The target was a DUF4279 domain-containing protein from Bacillota: MDNTNVLVDFRIIGDNYNIQEITDILLIKPSRYWKSGDDILQTGRKYDCTEWIFSTGYEETLDISTQIKKIKSIFLEKSNQLVSLREKYNLKYCIEIVIKIENNAVPAIYLDSEIINFAAIIGATFDFDTYINF

The starting nanobody, numbered sequentially like the target, was: QVQLVESGGGLVQPGGSLRLSCAASRSSFTVLDFGWYRQAPGKERESVASHDHKGKTYYADSVKGRFTISRDNAKNTVYLQMNSLKPEDTAVYYCTTLDPFTQEESWGQGTQVTVSS

Here is the predicted structure of the unmutated complex.
Amino acid sequence: MDNTNVLVDFRIIGDNYNIQEITDILLIKPSRYWKSGDDILQTGRKYDCTEWIFSTGYEETLDISTQIKKIKSIFLEKSNQLVSLREKYNLKYCIEIVIKIENNAVPAIYLDSEIINFAAIIGATFDFDTYINF
Amino acid sequence: QVQLVESGGGLVQPGGSLRLSCAASRSSFTVLDFGWYRQAPGKERESVASHDHKGKTYYADSVKGRFTISRDNAKNTVYLQMNSLKPEDTAVYYCTTLDPFTQEESWGQGTQVTVSS
């Protein structure tokens, strides 16, 4: 794997909330999840919160917008449900952008007003995780 | 996908030191969580140390203060510096990785550490 890759996660973070209820209300199957108290693989530690995560997976691209578009196509129409769930469970939402940079090929980093407004409506943060491989 | 090759094991006297190395395939190195596990004869594998993708470290109580995990991103290599070795540290040591975003795991084949007079 020698080219720049981008992955975007939509993360739903909270204490002891019902993972299946999130899935049922959103009608979106999570890529992965864990519950507070579950073992963290390869560490001997335990998760201290519950998370429901939808992932685009890695895709070779020089523009993060291609991966954000996938998140928009799935989650933009779910704004009302996400607001209601946040209020019910005191959830935090995070859009995490993971960038694996190869050969100094940095992707375009652009957030359009649509994703910014969506994040503001549901109270989501953006978290950029950049990894440079020499 | 990620291939891991451990080295640096061997026979050492009690109180001695060894430095284990784990070389990873080039791609994806800096995003990975790394761990060292060990397995003594007749015992279950146990976590020894870990170094996550954000730089946080964890050590088993039995090795705290004696072992140090580190990574060198330029060399795609993770190290375990083992000081003040005891006979109970005798085990096969395994390097492991986890991509925290896909949950993909990789394990090395292990390197033997023997602490004996």

All structures and binding outcomes here were predicted by computer, not measured.

The first candidate carried Q103G and E105D in CDR3. Gln103 had rested against target Arg32, while Glu105 grazed target Leu41 and Gln42. The predicted effect on binding was essentially nothing, so the starting design remained the incumbent. Both replacements made only glancing contact, suggesting that neither original side chain was essential here.

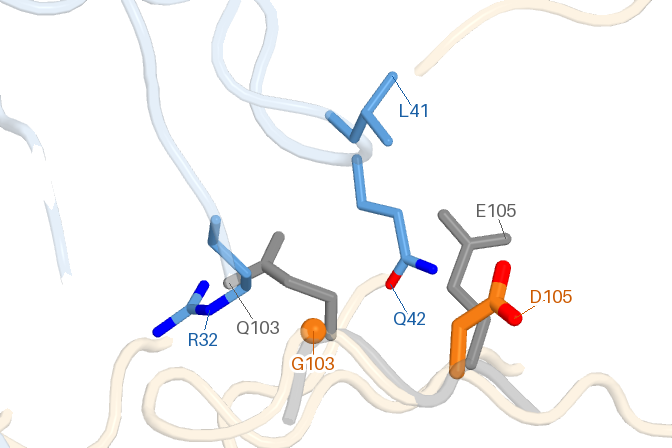
Q103G and E105D beside target Arg32, Leu41 and Gln42, with old side chains gray, new ones orange and target residues blue. The close-ups each come from a single predicted structure, whose polar contacts are dashed; the text counts only contacts that most of the models share.

Next came R26Y in CDR1 and T97P in CDR3. Arg26 had no lasting contact, and Thr97 hydrogen-bonded through its backbone to target Gln42. With these swaps, the binder was predicted to underperform the incumbent. That bond vanished, as did those from binder Thr30 to target Asn133, while Tyr26 gained little. Proline, rigid and lacking an amide hydrogen, may have disturbed CDR3.

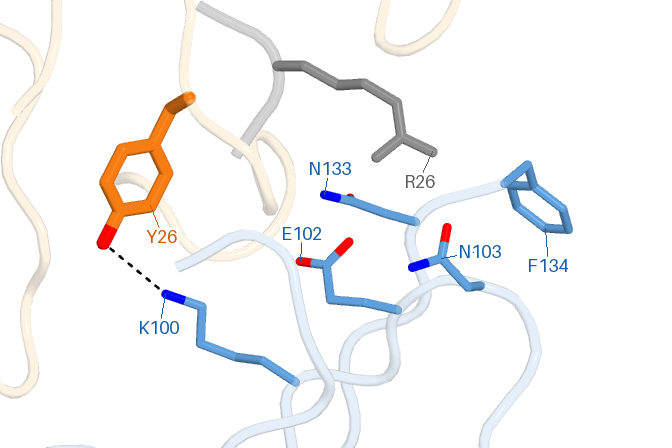
R26Y near target Lys100, Glu102 and Asn133.

S27G and V31K both changed CDR1. Ser27 had brushed target Met1 and Glu102, and Val31 lay against target Lys100 and Tyr131. The variant was predicted to lose much of its affinity. No reliable bound arrangement emerged, but a lysine beside target Lys100 would plausibly bring repulsion where valine had offered nonpolar packing.

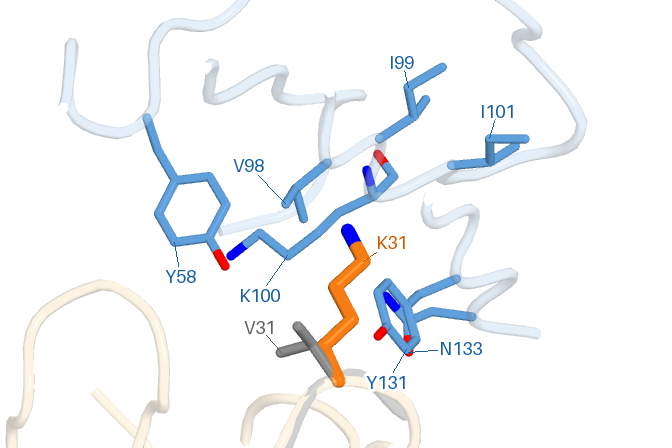
V31K overlaid on the incumbent's pose, near target Lys100 and Tyr131.

F29L in CDR1 replaced a residue skimming target Asn133, and T97G altered the one bonded to target Gln42. The computed binding call was a loss. Leu29 lost touch, Gly97 only grazed Gln42, and binder Thr30 gave up its backbone bond to Asn133. The smaller residues may have supported their loops less well.

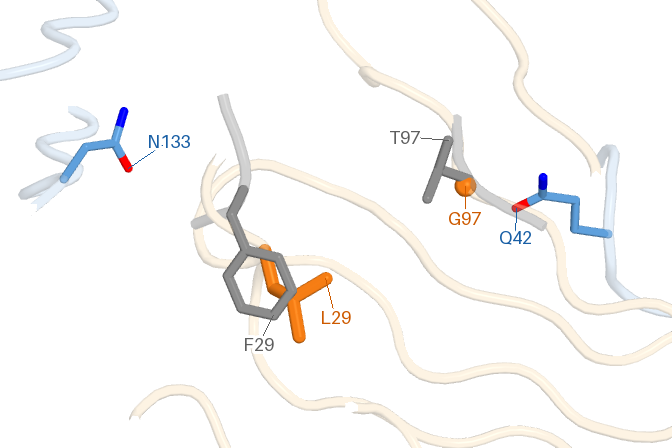
F29L and T97G with target Gln42 and Asn133.

R26G removed the uninvolved arginine, while L98V shortened a CDR3 residue lying against target Leu41. The modelled complex was more stable, and this candidate became the incumbent. Gly26 made no steady contact, but Val98 met both Leu41 and Gln42. Binder Ser28 now engaged target Lys100 and Asn133, and binder Ser50 bonded to the backbone of target Thr43. Either swap might have let the loops settle closer.

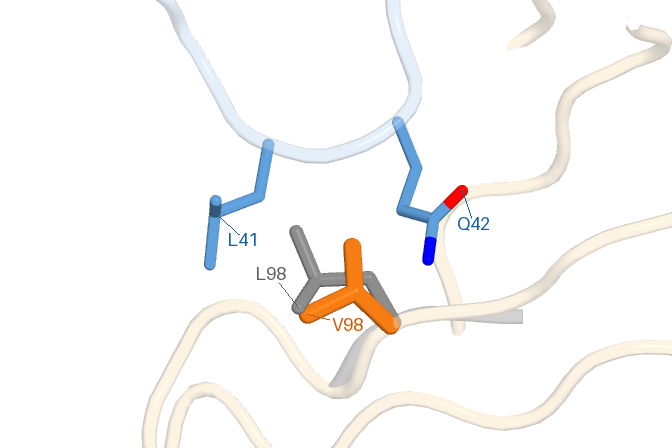
L98V beside target Leu41 and Gln42.

F29L returned, with G35R in CDR1 and T96S in CDR3. Phe29 now had a backbone bond to target Asn133, Gly35 grazed target Gln42, and Thr96 packed and hydrogen-bonded there. Following these swaps, the binder was predicted to bind more weakly. Leu29 kept its bond and Arg35 reached the backbone of target Leu41, but Ser96 disengaged and binder Ser50 lost target Thr43. Arginine may have crowded this target loop.

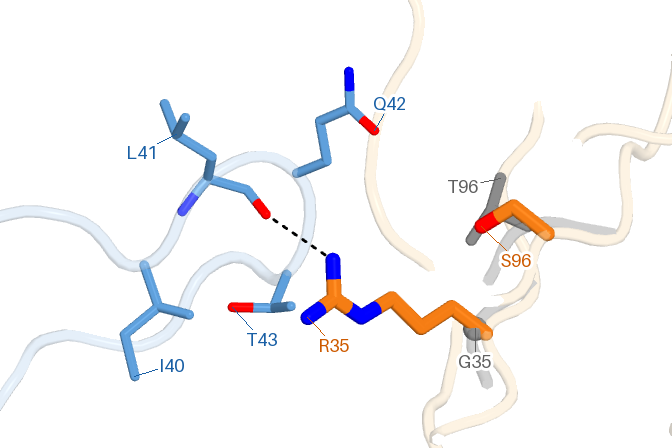
G35R and T96S near target Leu41, Gln42 and Thr43.

The next candidate paired F34L in CDR1 with E105V. Phe34 had scarcely met target Gln42, whereas Glu105 now hydrogen-bonded to it and packed against it and target Leu41. The predicted effect was to improve binding, and both swaps were kept. Leu34 had no steady contact, and Val105 simply leaned on Gln42. The contacts did not explain the gain, though valine may have avoided the cost of partly burying a charge.

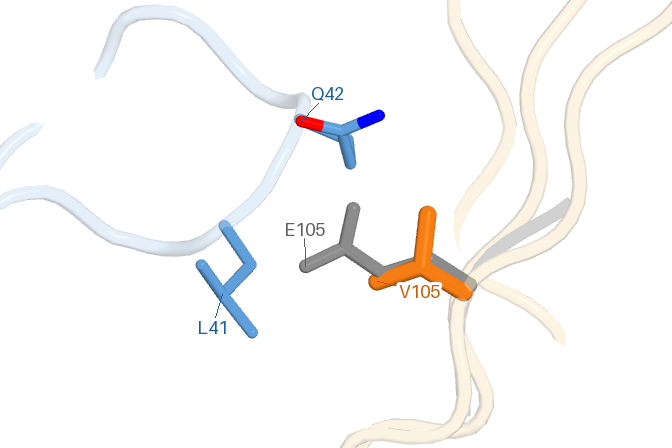
E105V beside target Leu41 and Gln42.

T30S and G35N followed in CDR1. Thr30 had packed and hydrogen-bonded against target Ile132 and Asn133, and Gly35 lay just within reach of target Gln42. With these included, the binder was expected to trail the incumbent. Ser30 kept the bonds but shifted its packing to target Tyr131, and Asn35 pressed on Gln42. Salt bridges from binder Asp52 to target Arg45 and binder Lys54 to target Asp129 disappeared, perhaps because filling the space at position 35 displaced CDR2.

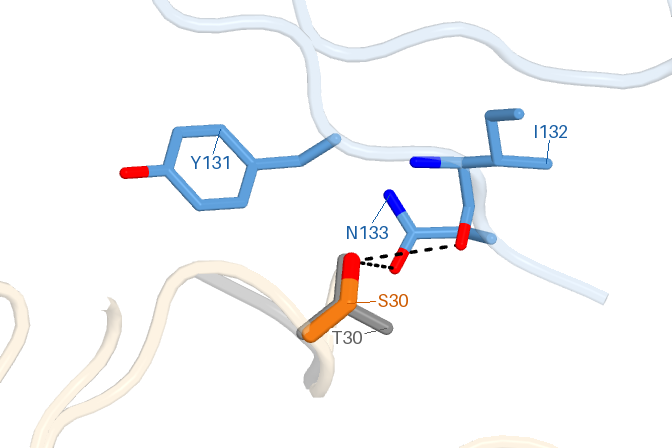
T30S beside target Tyr131, Ile132 and Asn133.

S27F enlarged a residue grazing target Asp2, and K54G removed the CDR2 lysine paired with target Asp129. The variant was predicted to lose affinity heavily. Phe27 gained nothing and Gly54 touched nothing, making the missing salt bridge a likely contributor.

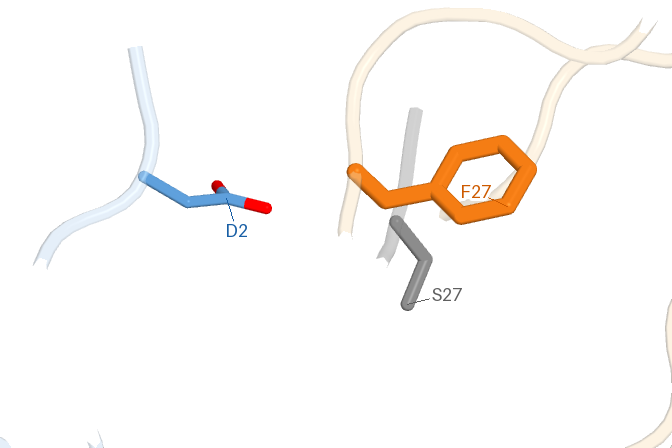
S27F near target Asp2.

S28M, L34F and H53R came together. Ser28 had packed against target Lys100 and bonded to target Glu102 and Asn133, Leu34 made no lasting contact, and His53 in CDR2 rested on target Tyr131. The computed call was a gain, giving a new incumbent. Met28 spread across target Lys100 to Glu102 and Tyr131 to Asn133, while the restored Phe34 brushed target Gln42. Arg53 held Tyr131, adding a hydrogen bond to it and a salt bridge to target Asp129. Broader packing and charge pairing probably outweighed the bonds that binder Phe29 and Thr30 lost to Asn133.

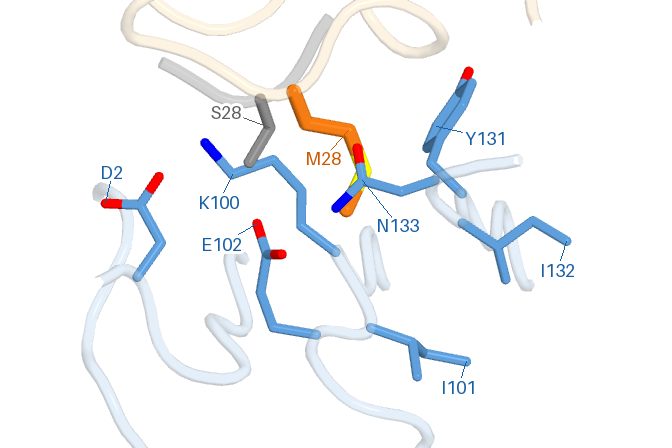
S28M among target Lys100, Ile101, Glu102, Tyr131, Ile132 and Asn133.

S50L, R53S and V105L changed CDR2 and CDR3. Ser50 had bonded to the backbone of target Thr43, Arg53 held target Asp129 and Tyr131, and Val105 met target Gln42. The modelled complex was far less stable. Leu50 packed without bonding, Ser53 only skimmed Tyr131, and Leu105 lost contact. The binder shifted and Asp52 parted from target Arg45, suggesting that the removed polar contacts had helped position it.

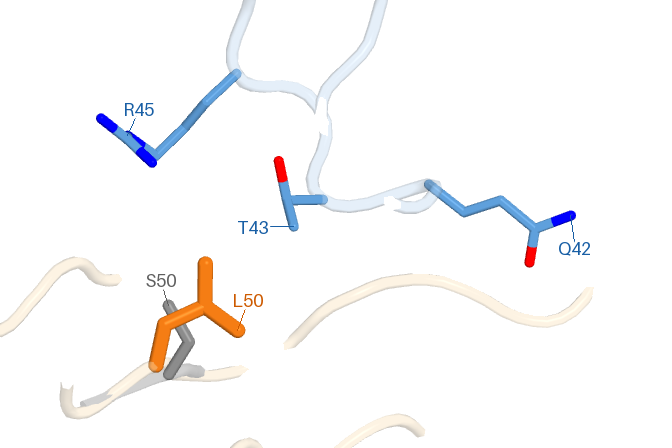
S50L near target Gln42, Thr43 and Arg45.

T57Q in CDR2 changed a residue without steady contact, and T97S one that by now only grazed target Gln42. Afterwards the binder was predicted to bind about as strongly as before, and the incumbent stayed. Neither replacement engaged the target. Unlike proline or glycine, serine may have preserved the backbone shape at position 97.

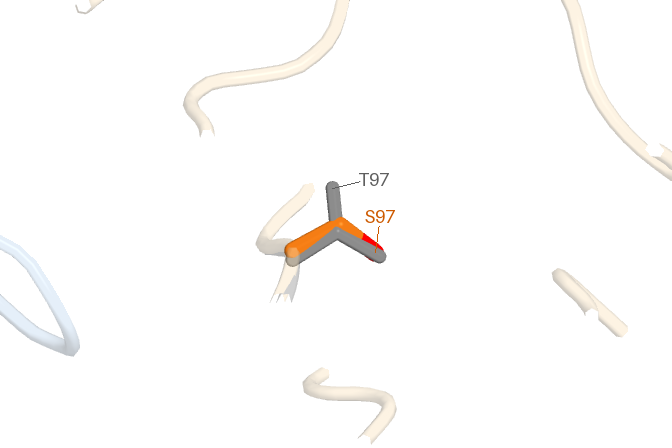
T97S, with no target residue close enough to draw.

M28L altered the broadly packed methionine, and D52Y the CDR2 partner of target Arg45. The predicted effect was to reduce binding sharply. Leu28 no longer reached target Ile101 or Glu102, and Tyr52 packed against target Thr43 and Arg45 without the salt bridge. Lost reach and lost charge could each have mattered.

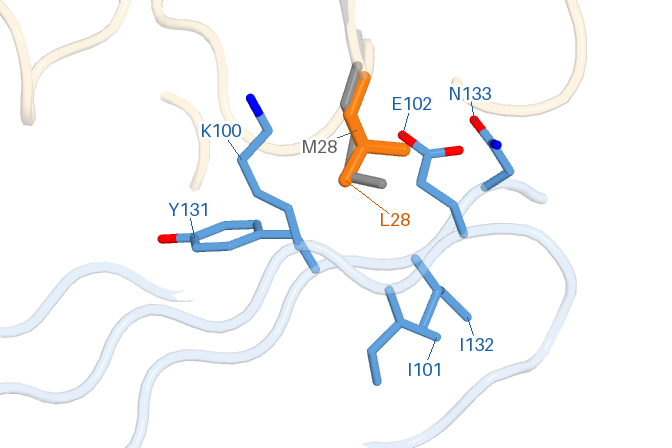
M28L among target Lys100, Ile101, Glu102 and Tyr131.

S50Y, D52E and Y58L all lay in CDR2. Ser50 had bonded to target Thr43, Asp52 paired with target Arg45, and binder Tyr58 covered target Gly44 and Arg45. With all three, the binder was expected to fall far behind the incumbent. Glu52 kept the salt bridge, but Tyr50 lacked the hydrogen bond and Leu58 missed Gly44. Binder Thr96 and Val105 also left target Gln42, so bulk at position 50 may have pushed the loop away.

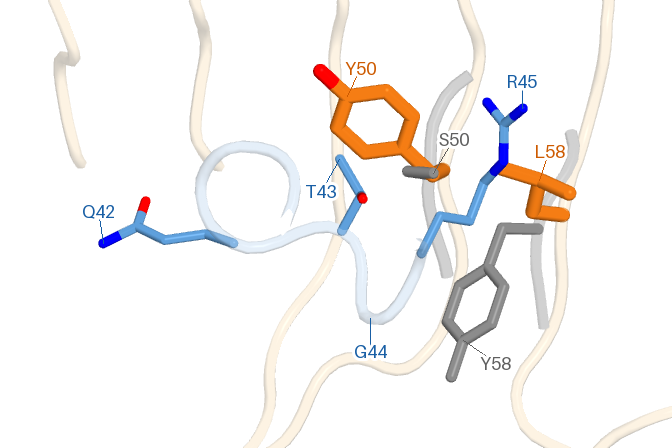
S50Y and Y58L beside target Gln42, Thr43, Gly44 and Arg45.

F34Y changed a residue barely reaching target Gln42, and D99Y a CDR3 residue packed and hydrogen-bonded against target Tyr58. The variant was predicted to lose a great deal of affinity. Its placement was too uncertain to read contacts from, though a bulky ring may not have fitted where aspartate had.

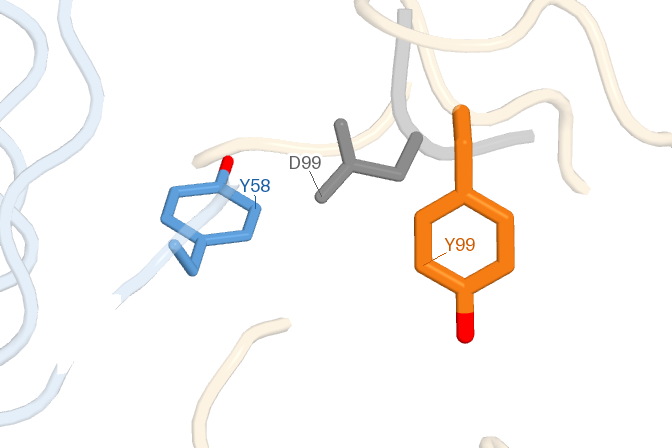
D99Y overlaid on the incumbent's pose, beside target Tyr58.

M28R again replaced the methionine spanning target Lys100 and Tyr131, while Q103I changed a residue touching target Arg32 and Leu41. The computed call was a large loss. Arg28 made only fleeting contacts, Ile103 kept just Leu41, and binder Thr30 lost its bond to target Ile132. Since a variant with Gly103 had been tolerated earlier, a positive charge near Lys100 was the likelier cause.

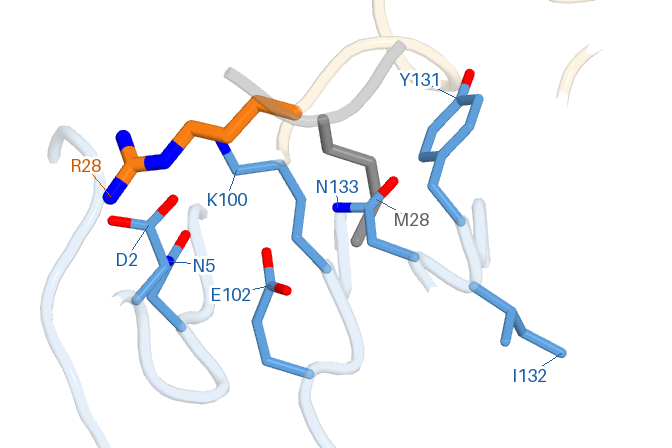
M28R near target Lys100, Glu102 and Asn133.

The best design carried R26G, S28M, H53R, L98V and E105V, and was predicted to bind far better than the start: QVQLVESGGGLVQPGGSLRLSCAASGSMFTVLDFGWYRQAPGKERESVASHDRKGKTYYADSVKGRFTISRDNAKNTVYLQMNSLKPEDTAVYYCTTVDPFTQEVSWGQGTQVTVSS

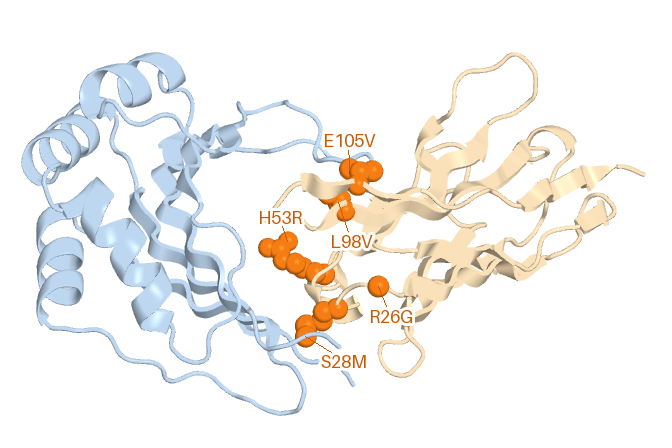
The final complex, with the target pale blue, the binder pale orange and side chains differing from the start as orange spheres.

Because swaps came in groups, individual preferences remained inferences. Against the target surface around Lys100 and Tyr131, the predictions favored a long, flexible, nonpolar side chain at binder position 28 and a compact one at 31, with Thr30 bonding to the backbone of target Ile132. In CDR2 they favored complementary charges, with Arg53 facing target Asp129 and Asp52 facing target Arg45.

Along the target loop from Leu41 to Arg45, they favored modest side chains: hydrogen-bonding Ser50 and Thr96, valines at 98 and 105, and glycine at 35, with binder Tyr58 covering the loop's end. Binder Asp99 held target Tyr58, while binder Phe101, never varied, packed against target Leu7, Val98 and Tyr131. The predictions argued against positive charge at 28 or 31, bulk at 35, 50 or 99, leucine at 29, proline or glycine at 97, and giving up the CDR2 salt bridges.